# Tuning a minibinder against a winged helix-turn-helix regulator

The surface this binder covers is a largely polar patch on a winged helix-turn-helix transcriptional regulator from Gammaproteobacteria. It is mostly helical, with serines, lysines and amide side chains surrounding a few small hydrophobic ones.

Target sequence: MKDIVFRNDKPENHSGYLLWQITNMRQKLLNNALKKIELTYPQFIIISGIQWLNTNTELVNQVKLIHFTKMDKSVVSSVLKSLEKRGLVIRQVDPLDTRAKTLQLSAEGLSQMKNALAIVKGIDDVFFDESKFDIQQFNSTIIELIKENSD

Starting binder, 69 residues: GESKFRAILKAAQELFGLDEDEAEDFAKHVVHKPGDVSPATAQALFDYAKENYGFSSEQEILDVLREEL

Predicted complex (target, then binder):
């Protein structure tokens, strides 16, 4: 960051900078913890996204997954290739559009997603500890920001 | 060279949380399918590599990737 931007100002007065910092800190914790079950955080996001979409829609393809996760297309593509190679994700021809593929978790992929969810919950219970922080107000503010910047 | 190439892959791994195979595949998109990589994502890689791995320019990073991939 440029000195002129922060002259006579405090970094903690910049919400975007704080958001960037806390997001990076949480991602590091999750990556380290998920490493114990041989997953990266992006892999967790993708397998969780696939399962959530499969539960709530009839067919999941890569376009829907990219839209849902808000991840870069090339990153999603690279992560999906890795997950398929590991046998955690299955890609099939979309019966409604034969040029597209549908996505679902294998049995092992589902098992790994459940293990990852338990780890993520354990970390988030500490990271967003309601006994130490007003997480309810934090969530309310974040929801308002999301609504204002949607559509 | 190889050490610079490995540094770029480590930058992608650290920045995007990718494993080594995923980082190499992503780097292939950067050089061979640049239209599939958003400008913001490509710029983030270049900035991170310059700040953390001593690259002087985006062109240096691209030249290393093109040589190795």
């Amino acid at each position: 960051m440029k000195d002129i931007v922060f002259r006579n100002d405090k970094p903690e007065n910049h919400s975007g900078y704080l958001l960037w910092q806390i997001t990076n800190m949480r991602q590091k914790l999750l990556n380290n913890a998920l490493k114990k079950i041989e997953l990266t955080y992006p892999q967790f996001i993708i397998i969780s996204g696939i399962q959530w979409l499969n539960t709530n829609t009839e067919l999941v393809n890569q376009v829907k997954l990219i839209h849902f996760t808000k991840m870069d297309k090339s990153v999603v593509s690279s992560v999906l290739k890795s997950l398929e190679k590991r046998g955690l994700v299955i890609r099939q021809v979309d019966p409604l559009d034969t040029r597209a593929k549908t996505l679902q978790l294998s049995a092992e992929g589902l098992s790994q997603m459940k293990n990852a969810l338990a780890i993520v919950k354990g970390i988030d219970d500490v990271f967003f500890d309601e006994s130490k922080f007003d997480i309810q107000q934090f969530n309310s503010t974040i929801i308002e920001l999301i609504k204002e910047n949607s559509d | 060279g190889e050490s610079k190439f490995r540094a770029i892959l480590k930058a992608a791994q650290e920045l995007f949380g990718l494993d080594e195979d995923e980082a190499e595949d992503f780097a292939k998109h950067v050089v061979h399918k640049p239209g599939d990589v958003s400008p913001a994502t490509a710029q983030a890689l270049f900035d991170y590599a310059k700040e953390n791995y001593g690259f002087s320019s985006e062109q240096e990073i691209l030249d290393v990737l093109r040589e190795e991939l």

One side of the patch comprises target Asp72, in a loop, and the helical stretch from Lys73 to Ser82. The rest includes Asn24, Gln27, Lys28, Asn31, Thr40, Pro42 and Gln43.

All structures and binding changes here come from computation, with nothing measured in a lab. Each trial modifies the best design so far, called the baseline, and is compared with it. The starting binder has no reliably modelled position on the target.

## Trial 1: Position 22

Changing glutamate 22 to valine, in the binder's second helix, lowers predicted affinity. Valine removes a charge and is less suited to helices, but neither version docks convincingly, so no particular contact can be blamed.

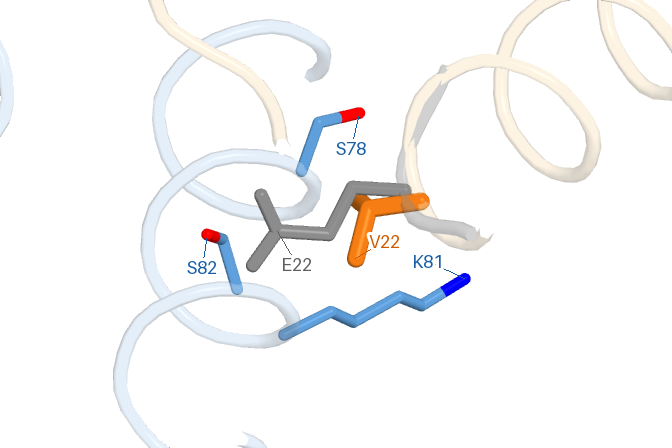
Glutamate 22 (gray) to valine (orange) near target Ser78, Lys81 and Ser82 (blue), with the old binder laid onto the new pose. Throughout, dashed lines are the polar contacts of just the one model drawn; some don't hold up in repeat predictions, and the text doesn't count them.

## Trial 2: Positions 17 and 41

With glycine 17 to phenylalanine in a loop and threonine 41 to lysine in the third helix, predicted binding is weaker. The binder's placement stays uncertain, and the effects of the added ring and the added charge cannot be separated.

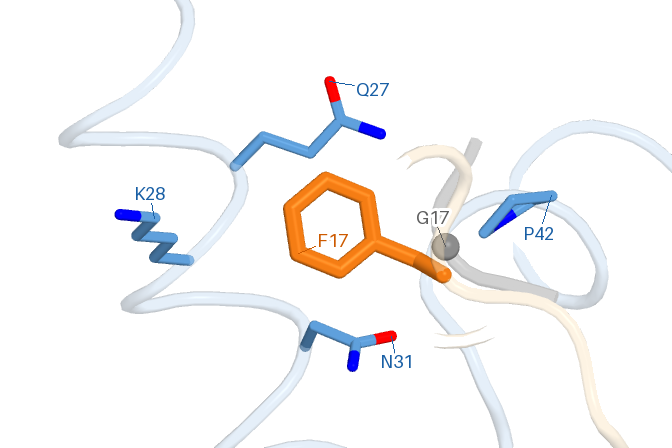
Glycine 17 to phenylalanine, with target Gln27, Lys28, Asn31 and Pro42.

## Trial 3: Position 41

On its own, threonine 41 to glutamate is predicted to be damaging. A longer, acidic side chain replaces a compact hydroxyl-bearing one, but there is no dependable interface to explain the decline.

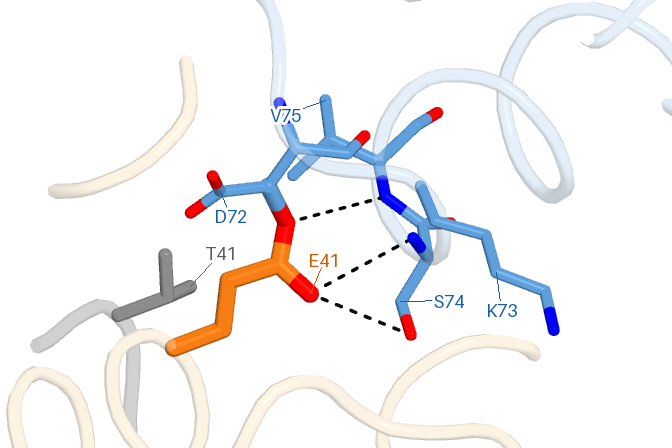
Threonine 41 to glutamate, with target Asp72, Lys73, Ser74 and Val75.

## Trial 4: Position 26

Predicted affinity falls when the second helix takes phenylalanine 26 to arginine. Trading an aromatic ring for a flexible cation may sacrifice useful hydrophobic surface, though the binding geometry is too uncertain to tell.

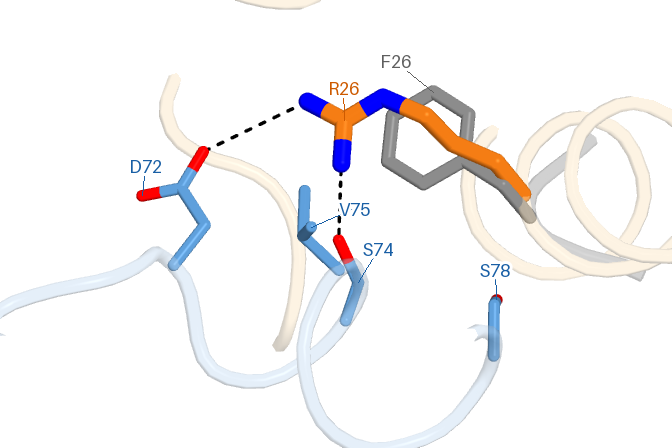
Phenylalanine 26 to arginine, with target Asp72, Ser74, Val75 and Ser78.

## Trial 5: Position 37

Valine 37 to asparagine makes a binder loop more polar, and predicted affinity decreases. The model again settles on no clear arrangement, leaving the cause open. The starting design remains the baseline.

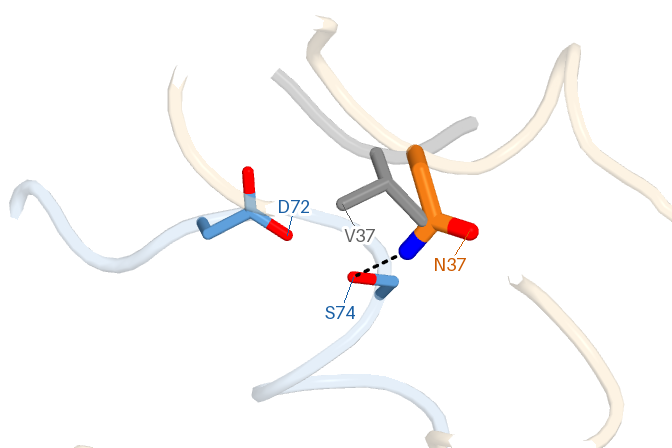
Valine 37 to asparagine, with target Asp72 and Ser74.

## Trial 6: Position 26

Phenylalanine 26 to tryptophan is predicted to be advantageous. The binder now adopts a well-defined position, with Trp26 resting against target Ser74 and Val75. It also hydrogen bonds to Ser74 and has a backbone-mediated hydrogen bond with Ser78.

Tryptophan offers a broad ring together with an NH donor, which plausibly suits a valine flanked by serines. Phenylalanine lacks the donor, while arginine has donors but no aromatic ring. This variant becomes the baseline.

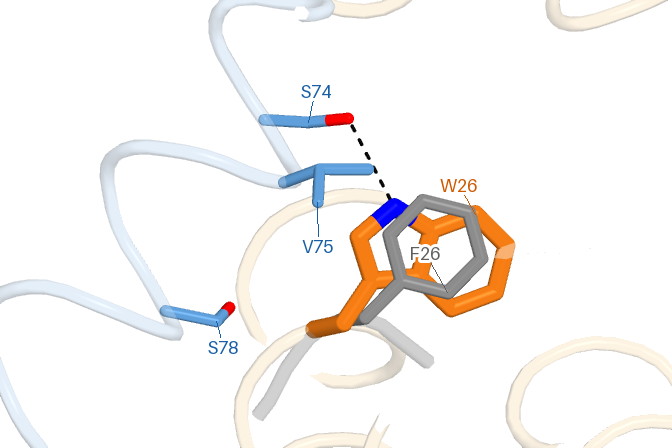
Phenylalanine 26 to tryptophan, with target Ser74, Val75 and Ser78.

## Trial 7: Positions 22 and 29

Combining glutamate 22 to arginine with histidine 29 to arginine makes predicted binding much weaker. In the baseline, Glu22 hydrogen bonds to target Gln43 and Ser82 and lies against Val79 and Ser82. His29, farther along the same binder helix, contacts Ser74 and hydrogen bonds to Ser77.

The variant loses its defined placement. Arginine cannot accept hydrogen bonds as glutamate does, and extra positive charge may sit badly on a lysine-bearing target helix. Either substitution could be responsible.

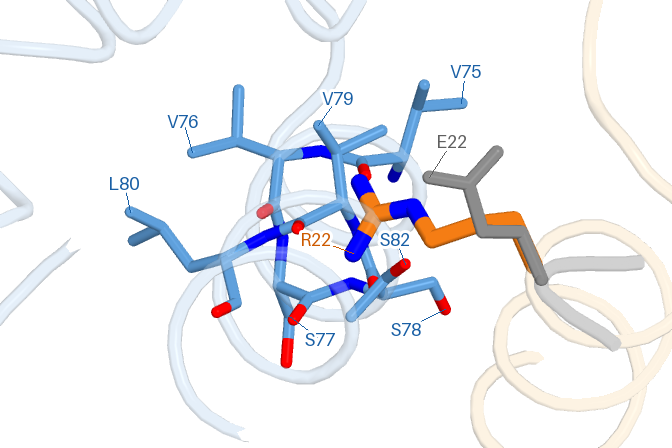
Glutamate 22 to arginine, laid onto the earlier design's pose, with target Val75 through Leu80 and Ser82.

## Trial 8: Positions 22 and 36

Predicted affinity drops sharply with glutamate 22 to lysine plus aspartate 36 to proline. Binder Asp36, in a loop, ordinarily leans on target Lys73 and forms a salt bridge with it. Proline removes that charge and constrains the backbone, while lysine cannot reproduce the acceptor chemistry of Glu22.

No reliable docking survives. Every replacement of Glu22 so far has fared worse, which suggests its carboxylate is useful, although only valine was tested alone.

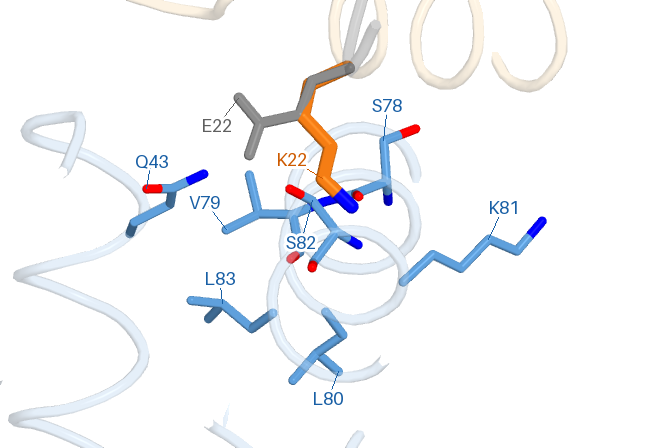
Glutamate 22 to lysine, laid onto the earlier design's pose, with target Gln43 and Ser78 through Leu83.

## Trial 9: Position 41

Threonine 41 to aspartate is predicted to be highly damaging. The threonine sits against target Asp72 and hydrogen bonds to it, whereas the variant has no trustworthy placement.

Two facing carboxylates would repel, which could also account for glutamate in trial 3. Lysine came with a second substitution and was no improvement either, so the likeliest preference is for a small, neutral hydrogen bond donor.

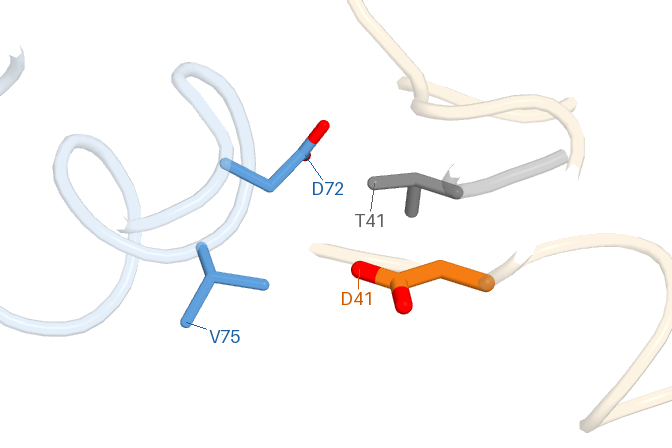
Threonine 41 to aspartate, with target Asp72 and Val75.

## Trial 10: Position 14

After glutamate 14 to proline, in the binder's first helix, predicted affinity falls. Glu14 only grazes target Gln27, yet the complex becomes uncertain without it. Proline lacks the backbone NH that a helix relies on, so local distortion seems a likelier cause than the lost contact.

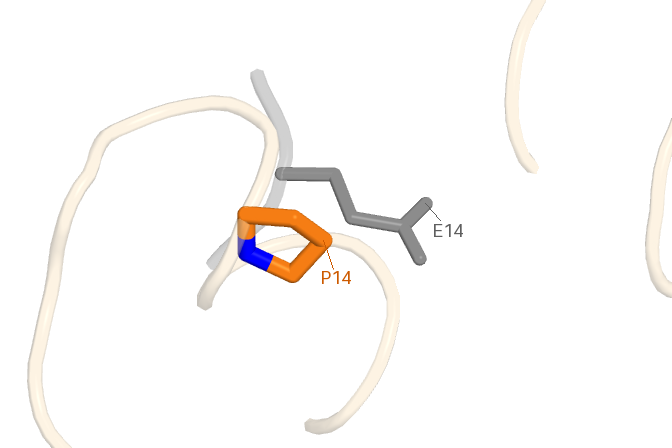
Glutamate 14 to proline, with no target residue close enough to show.

## Trial 11: Position 18

Leucine 18 to isoleucine gives weaker predicted binding. This binder loop residue has only marginal contact with target Val75 and Val79, and the variant no longer docks convincingly. Such light contact explains little; isoleucine's branching near the backbone may disturb the loop.

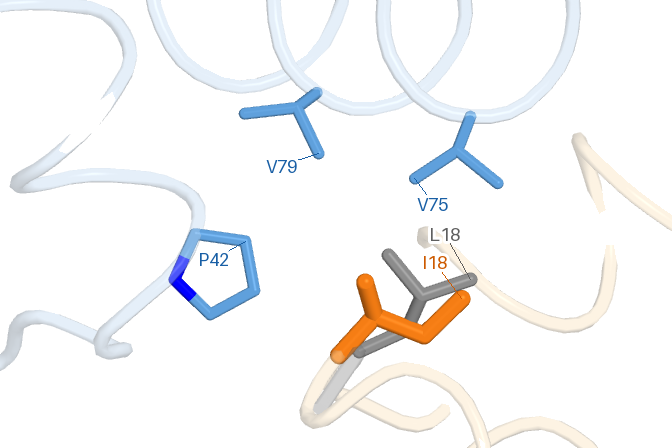
Leucine 18 to isoleucine, with target Pro42, Val75 and Val79.

## Trial 12: Positions 17 and 19

With glycine 17 to tyrosine and aspartate 19 to threonine, predicted affinity rises substantially. Gly17 merely skims target Gln27, Asn31, Thr40 and Pro42, while Tyr17 nestles against Gln27, Lys28, Asn31 and Pro42. In the same loop, Thr19 keeps the aspartate's faint contacts with Thr40 and Gln43 but not Ser82.

A ring can cover proline and the carbon portions of polar side chains, making tyrosine a plausible contributor. Still, neither substitution is isolated, and phenylalanine here brought no gain in the different setting of trial 2. Both substitutions enter the baseline.

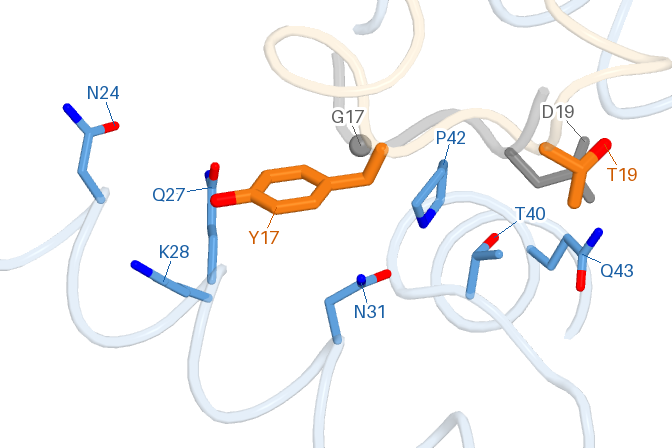
Glycine 17 to tyrosine and aspartate 19 to threonine, with target Asn24, Gln27, Lys28, Asn31, Thr40, Pro42 and Gln43.

## Trial 13: Position 36

Predicted affinity decreases with aspartate 36 to alanine. The salt bridge to target Lys73 disappears, and alanine just brushes Lys73 and Ser74. Elsewhere, binder Phe16 loses contact with Val75, His29 its hydrogen bond to Ser77, and Ser38 its backbone-mediated hydrogen bond with Asp72.

The charge pair probably helps hold this loop in place, consistent with the proline-containing variant in trial 8.

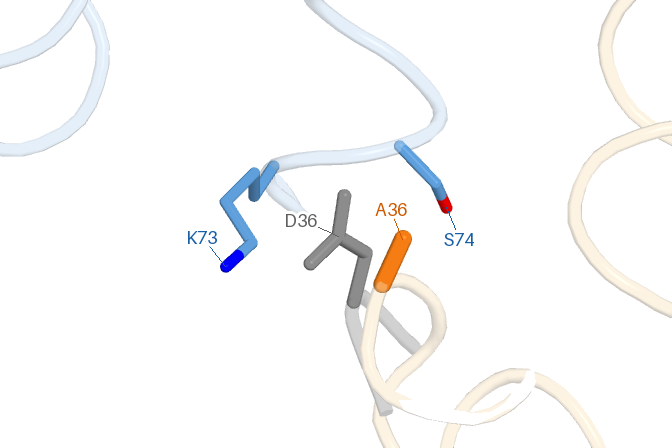
Aspartate 36 to alanine, with target Lys73 and Ser74.

## Trial 14: Position 15

Leucine 15 to glutamate, in the first helix, makes predicted binding stronger. Neither side chain touches the target consistently, and the binder actually gives up the Phe16 contact with target Val75 and the His29 hydrogen bond to Ser77.

The contacts do not explain the gain, though it suggests those interactions are dispensable. Glu15 is carried into the baseline.

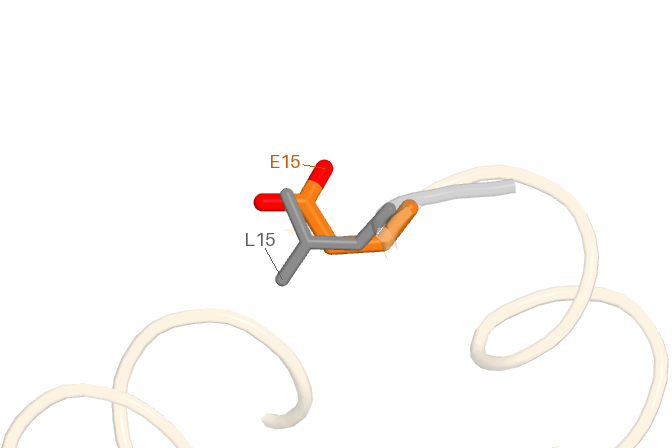
Leucine 15 to glutamate, with no target residue close enough to show.

## Trial 15: Positions 27 and 60

Alanine 27 to leucine together with glutamate 60 to aspartate is predicted to be tolerated, with essentially no change. These positions, in the binder's second and fourth helices, make no lasting target contact before or after. Binder Asp36 loses its close packing against target Lys73 at no evident cost. The baseline stays as it is.

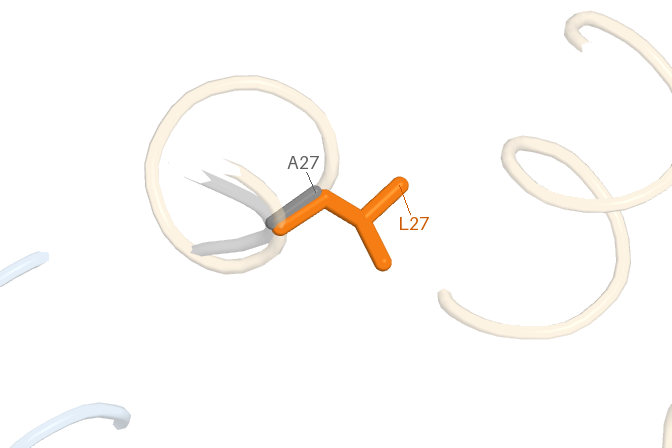
Alanine 27 to leucine, with no target residue close enough to show.

## Trial 16: Positions 17 and 25

Pairing tyrosine 17 to phenylalanine with aspartate 25 to lysine sends predicted affinity steeply down. In the baseline, Asp25 on the second helix contacts and hydrogen bonds to target Ser78 and forms a salt bridge with Lys81. The variant cannot be placed reliably.

Lysine facing lysine is an obvious suspect. However, the ring beside target Gln27, Lys28, Asn31 and Pro42 loses its hydroxyl at the same time, so the blame cannot be divided.

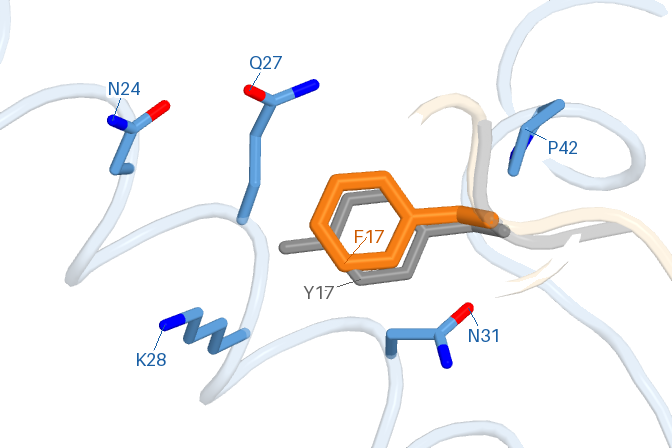
Tyrosine 17 to phenylalanine, with target Asn24, Gln27, Lys28, Asn31 and Pro42.

## Trial 17: Position 8

Isoleucine 8 to valine leaves predicted affinity about level. Neither residue engages the target steadily, and the first helix appears to accommodate the smaller side chain. The substitution is not kept.

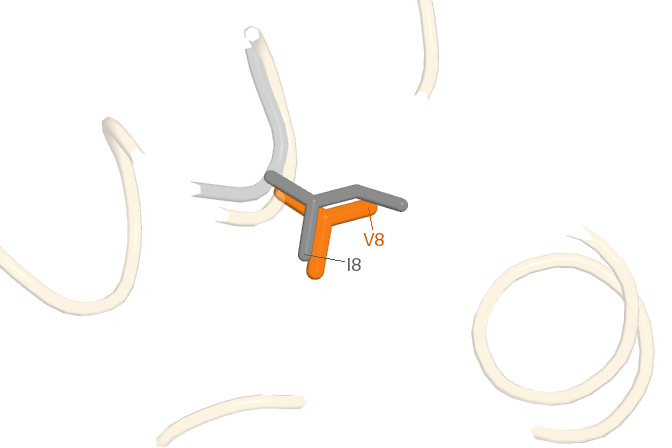
Isoleucine 8 to valine, with no target residue close enough to show.

## The resulting design

The best design comes from trial 14 and carries Glu15, Tyr17, Thr19 and Trp26. Its predicted binding is far stronger than the starting binder's, and its interface is modelled with confidence.

Final sequence: GESKFRAILKAAQEEFYLTEDEAEDWAKHVVHKPGDVSPATAQALFDYAKENYGFSSEQEILDVLREEL

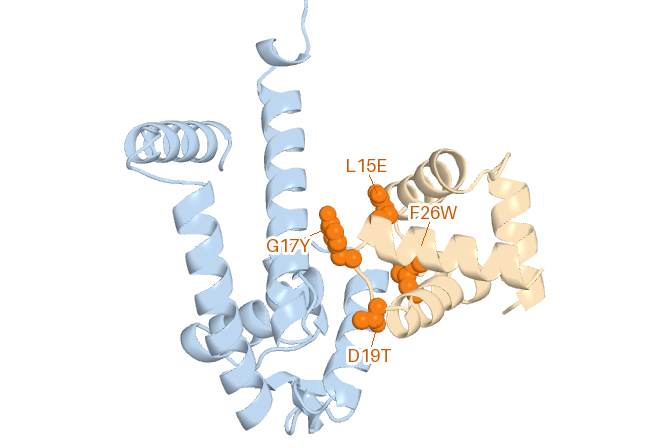
The final complex, with the target in pale blue, the binder in pale orange and side chains that differ from the start as orange spheres.

## What this target wants

The predictions favor a binder whose second helix meets the target's serine-rich helix. Trp26 supplies a large, hydrogen bonding ring at target Ser74 and Val75, and His29 also contacts Ser74. Glu22 provides a carboxylate for Gln43 and Ser82, and Asp25 another for Ser78 and Lys81.

At one edge, they favor acidic Asp36 against target Lys73, with the small hydroxyl residues Ser38 and Thr41 bonding to Asp72. Asp36 also shares a backbone-to-backbone hydrogen bond with Ser74. At the other edge, Tyr17 covers target Gln27, Lys28, Asn31 and Pro42, in a loop best tested with Leu18 and Thr19. Glu15 helps for reasons that remain unclear.

The predictions argue against an acid at binder position 41, losing the acid at 36, proline at 14 and isoleucine at 18. Positive charges at 22, 25 and 29 also look risky, though that evidence comes only from paired substitutions.